# Mutations at the interface of a nanobody and a Kurthia DUF2922 protein

The nanobody covered one helix of the DUF2922 domain-containing protein from Kurthia, together with the loops at either end and part of the neighbouring strands. This surface combined nonpolar side chains with polar and acidic ones along the helix. All structures were generated by a model, and every effect on binding was predicted from them rather than measured.

Target sequence: MSKVLKMTFNLLPKGTFVVAVDGVKADVTETEVRTVMESIKASGVFKPKAGEIDSIASAEIVEQTTTPVIA

Starting nanobody sequence: QVQLVESGGGLVQAGGSLRLSCAASGRTDSLHSVGWFRRAPGKEREFVATILFPLGITFYTDSVKGRFTISRDHAKNTVSLQMNSLRPEDTAVYYCAALSRIQKLVAPESWDYWGQGTRVTVSA

The predicted pose of the binder on its target:
């Protein structure tokens, strides 16, 4: 199983844009995440069709496990 | 302050692979990111890939996604670009660049330090 860092940005004039990164380390800190999100906002790497990246909205670690019922 | 030395360029047939290395020395503890740009004949430098030192997060220009992989060896102070499934349009001089602050990553003028470049030629 892997951990995904989901970083959500607000767009102008409205909407959100998500950047997800697989395989993030277990001990990620708020400071590291905020630094990366500021870099993404400044980066010019992403050009969402719905709008321009405006501000940081949220970030989450998503982890999924699968328990088989039928092998 | 920070010196960058690229290596690994050369001549390769289409479909082949090359691995570029960028060795960093000097005040490397303040670096925020290292990336690769390329300049094809008659064109301006264009962004290829970068690794952000916080969290080791990577970004790629669309034309190289799935074919190129940027990675960092923290112990050796090197950043590598593994280039697979090379195409003739990948022919360029490849430059390592380093950035010590949050900035626009796709713009060459935002980057503080540059290597001399290594030539990659992909023949049909």
């Amino acid at each position: 199983m892997s951990k995904v860092l989901k970083m959500t940005f607000n767009l102008l004039p409205k909407g959100t844009f998500v950047v997800a990164v697989d395989g993030v380390k277990a001990d990620v800190t708020e400071t590291e995440v905020r630094t990366v999100m500021e870099s993404i906002k400044a980066s010019g790497v992403f050009k969402p069709k719905a709008g321009e990246i405006d501000s940081i909205a949220s970030a989450e670690i998503v982890e999924q496990t699968t328990t088989p019922v039928i092998a | 302050q920070v010196q960058l030395v690229e290596s690994g360029g050369g001549l390769v047939q289409a479909g082949g692979s090359l691995r570029l290395s960028c060795a960093a020395s000097g005040r490397t503890d303040s670096l925020h990111s290292v990336g690769w740009f390329r300049r094809a004949p008659g064109k301006e430098r264009e962004f290829v890939a970068t690794i952000l030192f916080p969290l080791g997060i990577t970004f790629y220009t669309d034309s190289v996604k799935g074919r190129f992989t940027i990675s960092r060896d923290h112990a050796k102070n090197t950043v590598s670009l593994q280039m697979n499934s090379l195409r003739p349009e990948d022919t360029a001089v490849y430059y390592c660049a380093a950035l010590s602050r949050i900035q626009k990553l796709v713009a060459p003028e935002s980057w503080d330090y540059w290597g001399q470049g290594t030539r990659v030629t992909v023949s049909a």

Residues are numbered sequentially along each chain, not by an antibody scheme. In the starting binder's CDR2, P54 lay against target T35, L55 against target V28, E32, V33 and V36, I57 against target V21 and V36, and F59 against target I40, V45 and F46. In CDR3, I102 touched target E38, while L105 and V106 made backbone hydrogen bonds with target S43 and rested on the loop after it. CDR1 residue H32 hydrogen-bonded to target S39, and framework residue F47 met target V45.

Each mutant was made from, and compared with, the working design, meaning the best-scoring nanobody up to that point. All mutations were in the binder.

## 1. L55->D and I57->L

The mutant combining L55->D and I57->L in CDR2 scored far below the starting design. The original residues had covered a valine-rich patch around target V36, and the mutant could not be placed reliably. Aspartate probably suited neither those valines nor the acidic target E32, although its effect was not separated from that of I57->L.

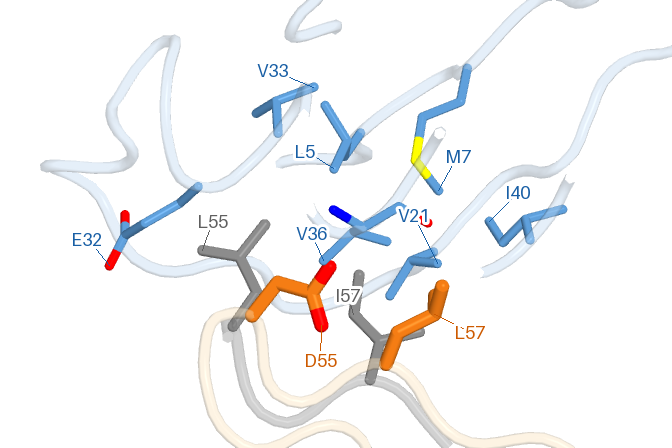
L55->D and I57->L are overlaid on the earlier pose near target V21, E32, V33 and V36, with old side chains gray, new ones orange and target residues blue. Dashes in these pictures mark polar contacts in a single prediction; the text counts only contacts that most of the models share.

## 2. L105->R and W111->Y

Together, L105->R and W111->Y in CDR3 were predicted to be helpful, and both entered the working design. L105 had touched target S43 and V45, with a backbone hydrogen bond to the former, whereas R105 made no consistent contact. Y111 reached target S43, where W111 had had no lasting partner.

The pose also shifted. Binder L52, P54 and L55 gained target I40, E32 and K25, respectively, while binder H32, L55 and F59 lost target S39, V33 and V45. No single contact explained the improvement.

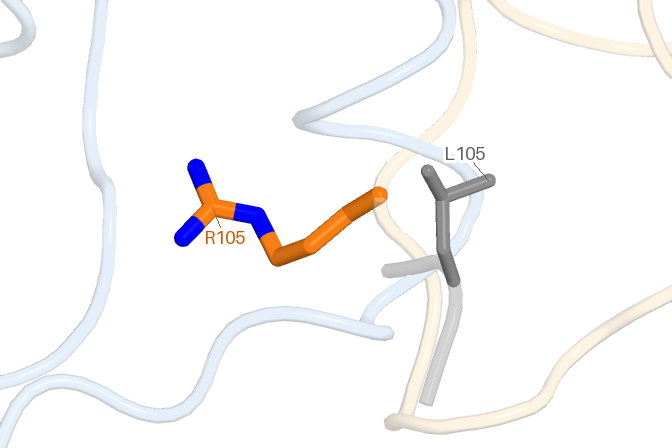
L105->R is shown with the old binder overlaid on the new pose, and no target residue close enough to draw.

## 3. L52->F and I102->Y

With L52->F in CDR2 and I102->Y in CDR3, the nanobody scored below the working design. F52 kept the leucine's contact with target I40 and added S39 and S43. I102 had spanned target E38, S39 and A42, but Y102 retained only E38. One or both rings may have fitted the helix less closely than the branched side chains did.

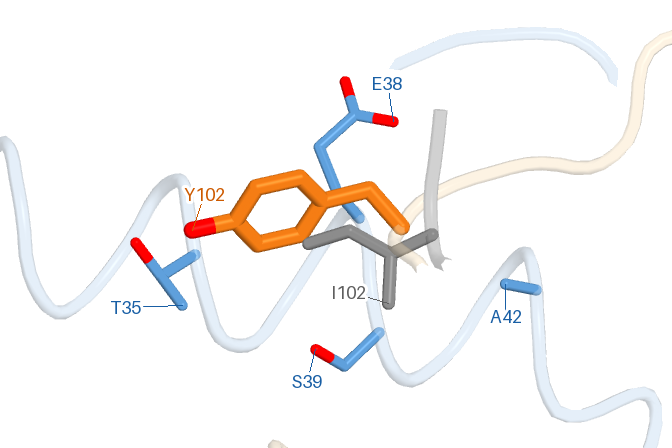
I102->Y is shown beside target T35, E38, S39 and A42.

## 4. F59->W and I102->D

The pair F59->W and I102->D was predicted to be harmful. W59 still touched target V19 and F46 but exchanged I40 for F17. D102 lost its hold on the helix, possibly repelled by target E38. Elsewhere, binder F37 gained target V45, while binder L55 and L99 lost target K25 and S39, respectively. Either mutation could have been responsible.

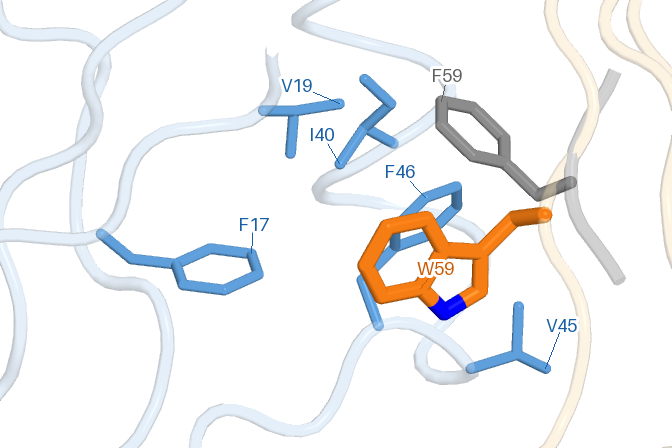
F59->W is shown among target F17, V19, I40, V45 and F46.

## 5. P54->Q and P108->T

The mutant carrying P54->Q in CDR2 and P108->T in CDR3 scored above the working design and replaced it. Q54 lay against target E32, T35 and V36, just as the proline had. P108 had only grazed target S43 and G44, and T108 made no persistent contact. Binder L52 gained target S39. These small changes did not clearly explain the result, though removing a proline may have let either loop settle more comfortably.

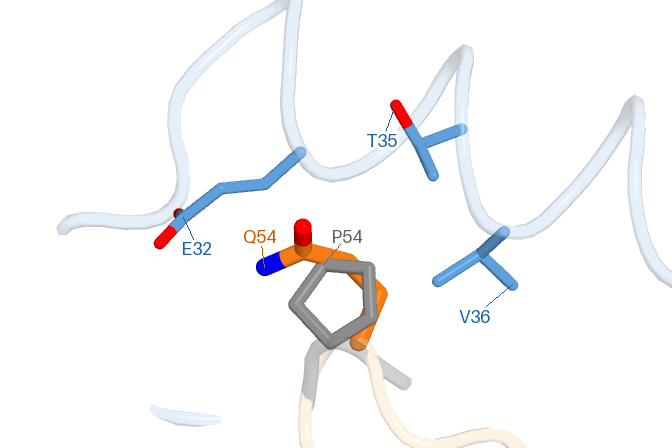
P54->Q is shown against target E32, T35 and V36.

## 6. I57->R and F59->Y

Introducing I57->R and F59->Y was predicted to be very harmful. I57 had touched target V21 and V36, and F59 had touched target V19, V21, I40 and F46. No dependable pose emerged for the mutant. Burying a charge or a hydroxyl without a polar partner is costly, and either could have disrupted this hydrophobic patch.

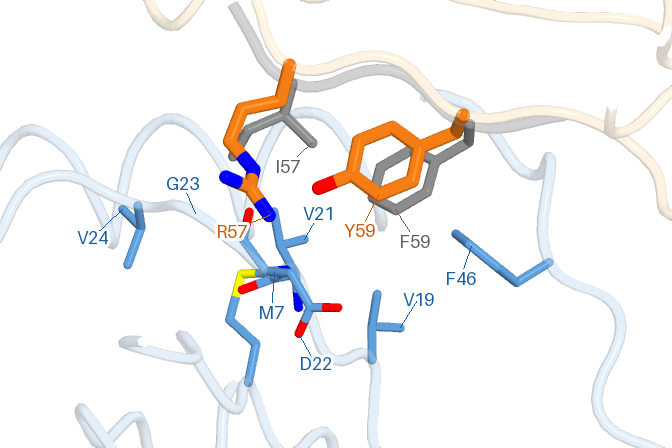
I57->R and F59->Y are overlaid on the earlier pose near target M7, V19, V21, D22 and F46.

## 7. Y111->W

Y111->W, which restored the starting residue, scored above the working design and was carried forward. Both rings rested on target S43, but tryptophan also hydrogen-bonded to its backbone. Binder R105 gained target A42, and binder L99 lost target S39. The indole NH probably supplied a well-placed donor in this pose. The result also hinted that L105->R had driven the gain in mutant 2, although the surrounding sequence had since changed.

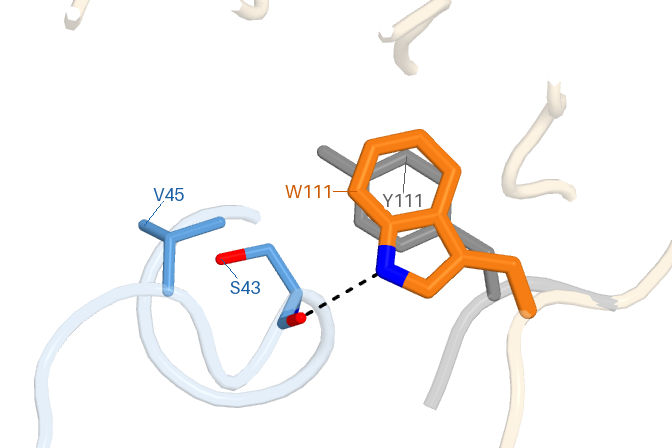
Y111->W is shown beside target S43 and V45.

## 8. Q54->N and Q103->K

Q54->N in CDR2 and Q103->K in CDR3 gave a mutant that scored far below the working design. N54 kept target E32, T35 and V36 and added a hydrogen bond to the E32 backbone. Q103 had brushed target E38, but K103 formed no stable contact despite its complementary charge. Binder I102 and R105 both lost target A42, so a loosening of CDR3 may have outweighed the new bond.

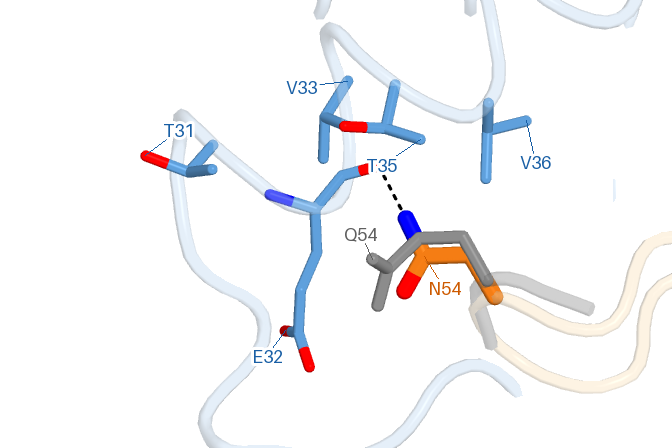
Q54->N is shown with target T31, E32, V33, T35 and V36.

## 9. I57->V

On its own, I57->V was predicted to be strongly harmful. Isoleucine had bridged target V21 on a strand and V36 on the helix, whereas valine reached only V21. Because both side chains are hydrophobic and beta-branched, the reach provided by one extra carbon appeared to be what mattered.

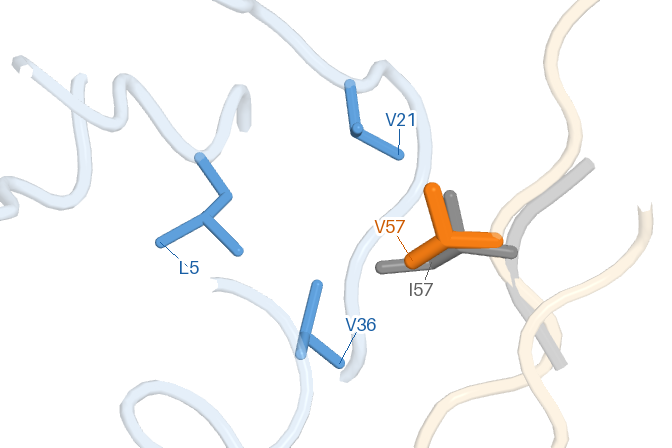
I57->V is shown near target L5, V21 and V36.

## 10. L55->K

The L55->K mutant scored far below the working design. Leucine had nestled against target V28, E32 and V36, and with lysine the binder's position became uncertain. Although lysine could in principle pair with target E32, the neighbouring valines seemed to disfavor charge of either sign, consistent with mutant 1.

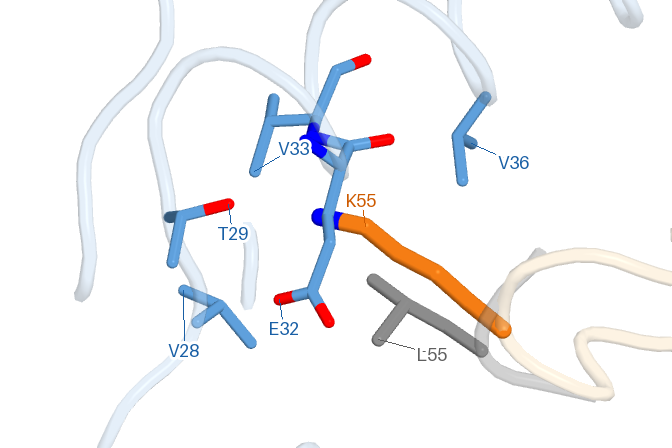
L55->K is overlaid on the earlier pose beside target V28, E32, V33 and V36.

## 11. L55->F and I102->T

Combining L55->F with I102->T was predicted to be very harmful. F55 kept the leucine's partners and added target L5 and V33, while T102 kept target A42 but lost E38 and S39. Binder F37 and L52 gained target V45 and V36, respectively, yet binder Q54 lost target T35 and binder F59 lost target V21 and I40. The larger ring may have displaced the rest of CDR2, but the threonine could also have contributed.

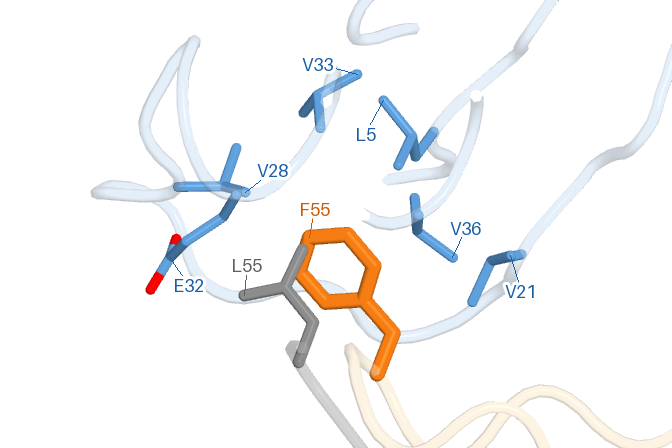
L55->F is shown among target L5, V21, V28, E32, V33 and V36.

## 12. R105->G and W111->Y

The nanobody with R105->G and W111->Y scored below the working design. R105 had rested on target A42, whereas G105 only skimmed target K41. Y111 stayed on target S43 without the backbone hydrogen bond, and binder L99 regained target S39. The outcome agreed with the preference for tryptophan in mutant 7, leaving the effect of glycine unresolved.

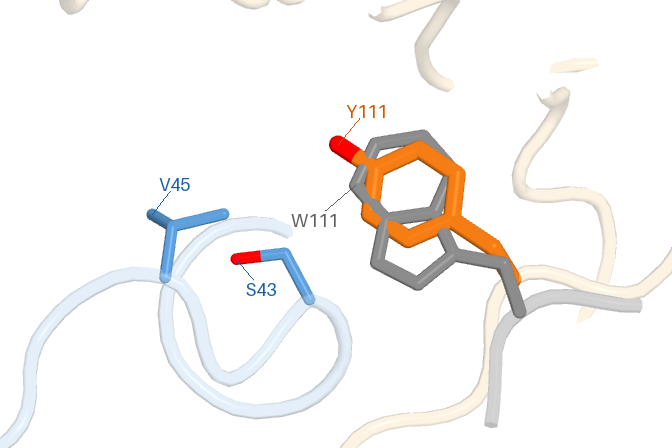
W111->Y is shown next to target S43 and V45.

## 13. L52->F and F59->L

The CDR2 mutations L52->F and F59->L together scored far below the working design. F52 extended the contact with target S39 and I40 to include V36 and S43. L59, however, kept only target F46, losing V19, V21 and I40, and binder L55 traded target V36 for V33. Broader coverage of the helix apparently did not replace the lost strand contacts, and F52 may itself have been unfavorable.

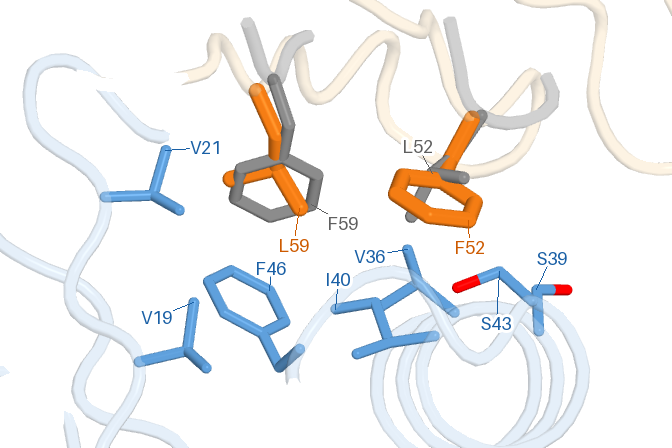
L52->F and F59->L are shown with target V19, V21, V36, S39, I40, S43 and F46.

## 14. R105->Y

R105->Y alone was predicted to be highly harmful. Arginine had touched target A42, and the mutant yielded no trustworthy pose. That modest contact did not explain so large an effect, though a rigid ring may have been harder to accommodate than a flexible chain near the end of the helix.

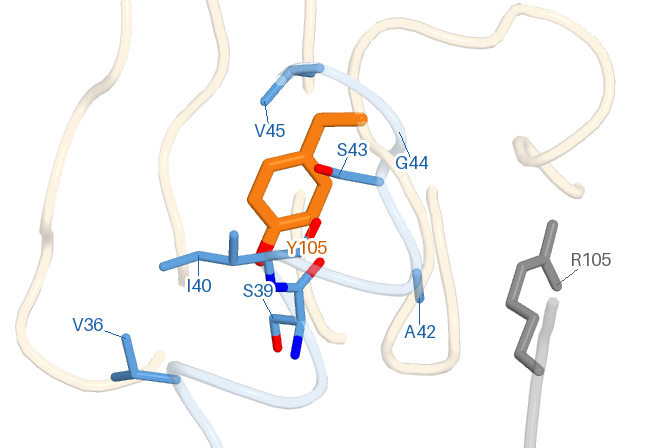
R105->Y is overlaid on the earlier pose near target S39, I40, A42, S43, G44 and V45.

## 15. W111->S

With W111->S, the nanobody scored far below the working design. Tryptophan had both covered target S43 and bonded to its backbone, and the serine mutant could not be positioned with confidence. Serine can donate a hydrogen bond, but it was probably too short to fill either role.

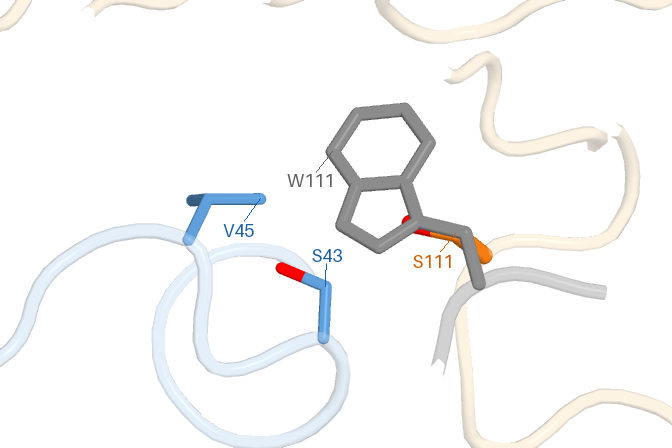
W111->S is shown with target S43 and V45.

## 16. L55->V

The single mutation L55->V was predicted to be very harmful. Leucine had reached target V28, E32 and V36, whereas valine gave no reliable model of the complex. Hydrophobicity alone thus seemed insufficient, perhaps because valine is shorter and branches closer to the backbone.

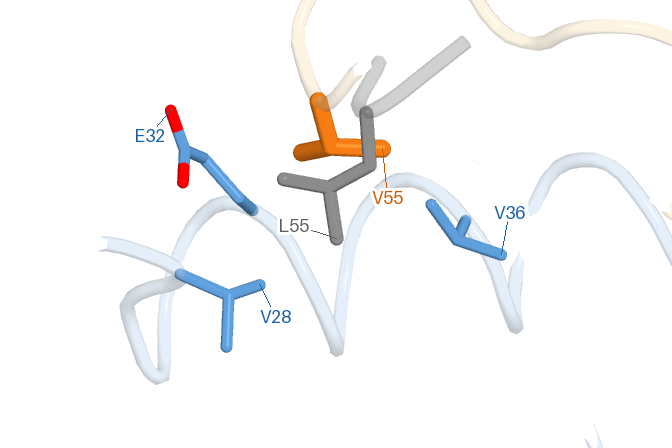
L55->V is shown beside target V28, E32 and V36.

## 17. F59->S and R101->P

The mutant bearing F59->S in CDR2 and R101->P in CDR3 scored far below the working design, and its pose was unresolved. F59 had covered target V19, V21, I40 and F46, while R101 had made only glancing contact with target A42. Loss of the ring was a plausible cause, although proline could also have distorted CDR3.

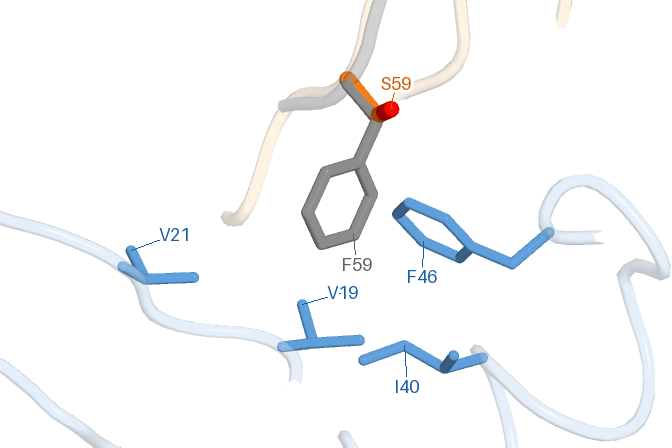
F59->S is overlaid on the earlier pose among target V19, V21, I40 and F46.

## 18. F59->G and L99->H

F59->G in CDR2 with L99->H in CDR3 was predicted to be strongly harmful, and no convincing pose was obtained. Glycine removed the side chain that had covered the patch around target F46, while histidine put a polar ring where leucine had met target A42 and S43. The two effects could not be separated.

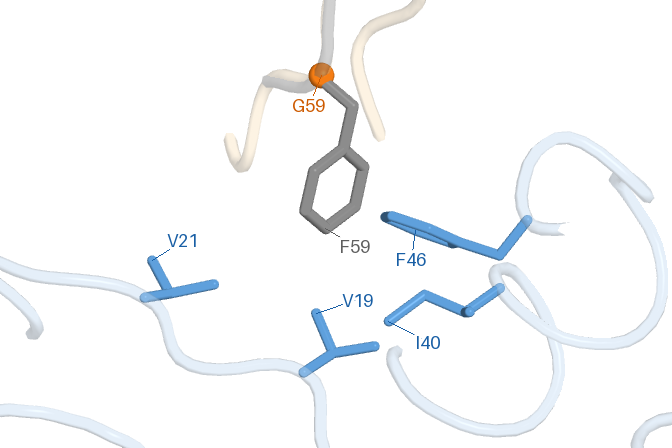
F59->G is overlaid on the earlier pose beside target V19, V21, I40 and F46.

## The final design and the target's preferences

The best design was mutant 7, which scored far above the start and had a confidently predicted interface. It differed from the start by P54->Q, L105->R and P108->T.

Final nanobody sequence: QVQLVESGGGLVQAGGSLRLSCAASGRTDSLHSVGWFRRAPGKEREFVATILFQLGITFYTDSVKGRFTISRDHAKNTVSLQMNSLRPEDTAVYYCAALSRIQKRVATESWDYWGQGTRVTVSA

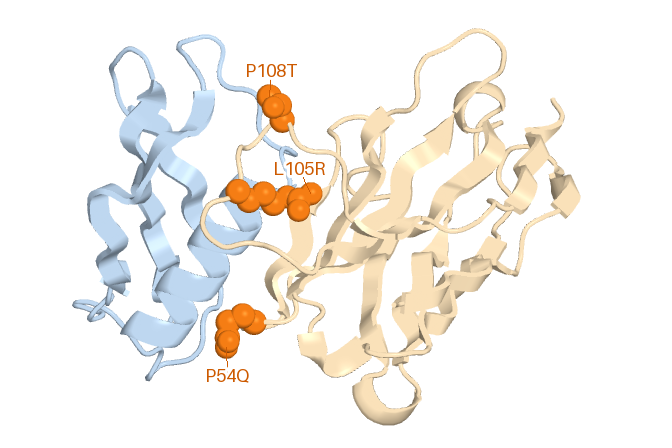
The whole final complex is shown with the target pale blue, the binder pale orange and the side chains that differ from the start as orange spheres.

The predictions favored a closely fitted hydrophobic CDR2: leucine at 55 against target V28, E32 and V36, isoleucine at 57 bridging target V21 and V36, and phenylalanine at 59 across target V19, V21, I40 and F46. In CDR3, they favored tryptophan at 111, bonded to the backbone of target S43, and arginine over tyrosine at 105. Single mutations supported the choices at 55, 57, 105 and 111. Paired mutations gave less direct support to binder F59, to Q54 and T108, and to the aliphatic L52, L99 and I102 along the target helix.

The predictions disfavored charge in the hydrophobic patch and shorter side chains at binder positions 55, 57, 59 and 111. Mutants with bulkier rings at 52, 55, 59 or 102, or small polar residues at 102, also scored lower, though each carried a second mutation. Overall, an added contact or hydrogen bond was not enough, and the models favored side chains that kept CDR2 and CDR3 seated at the same time.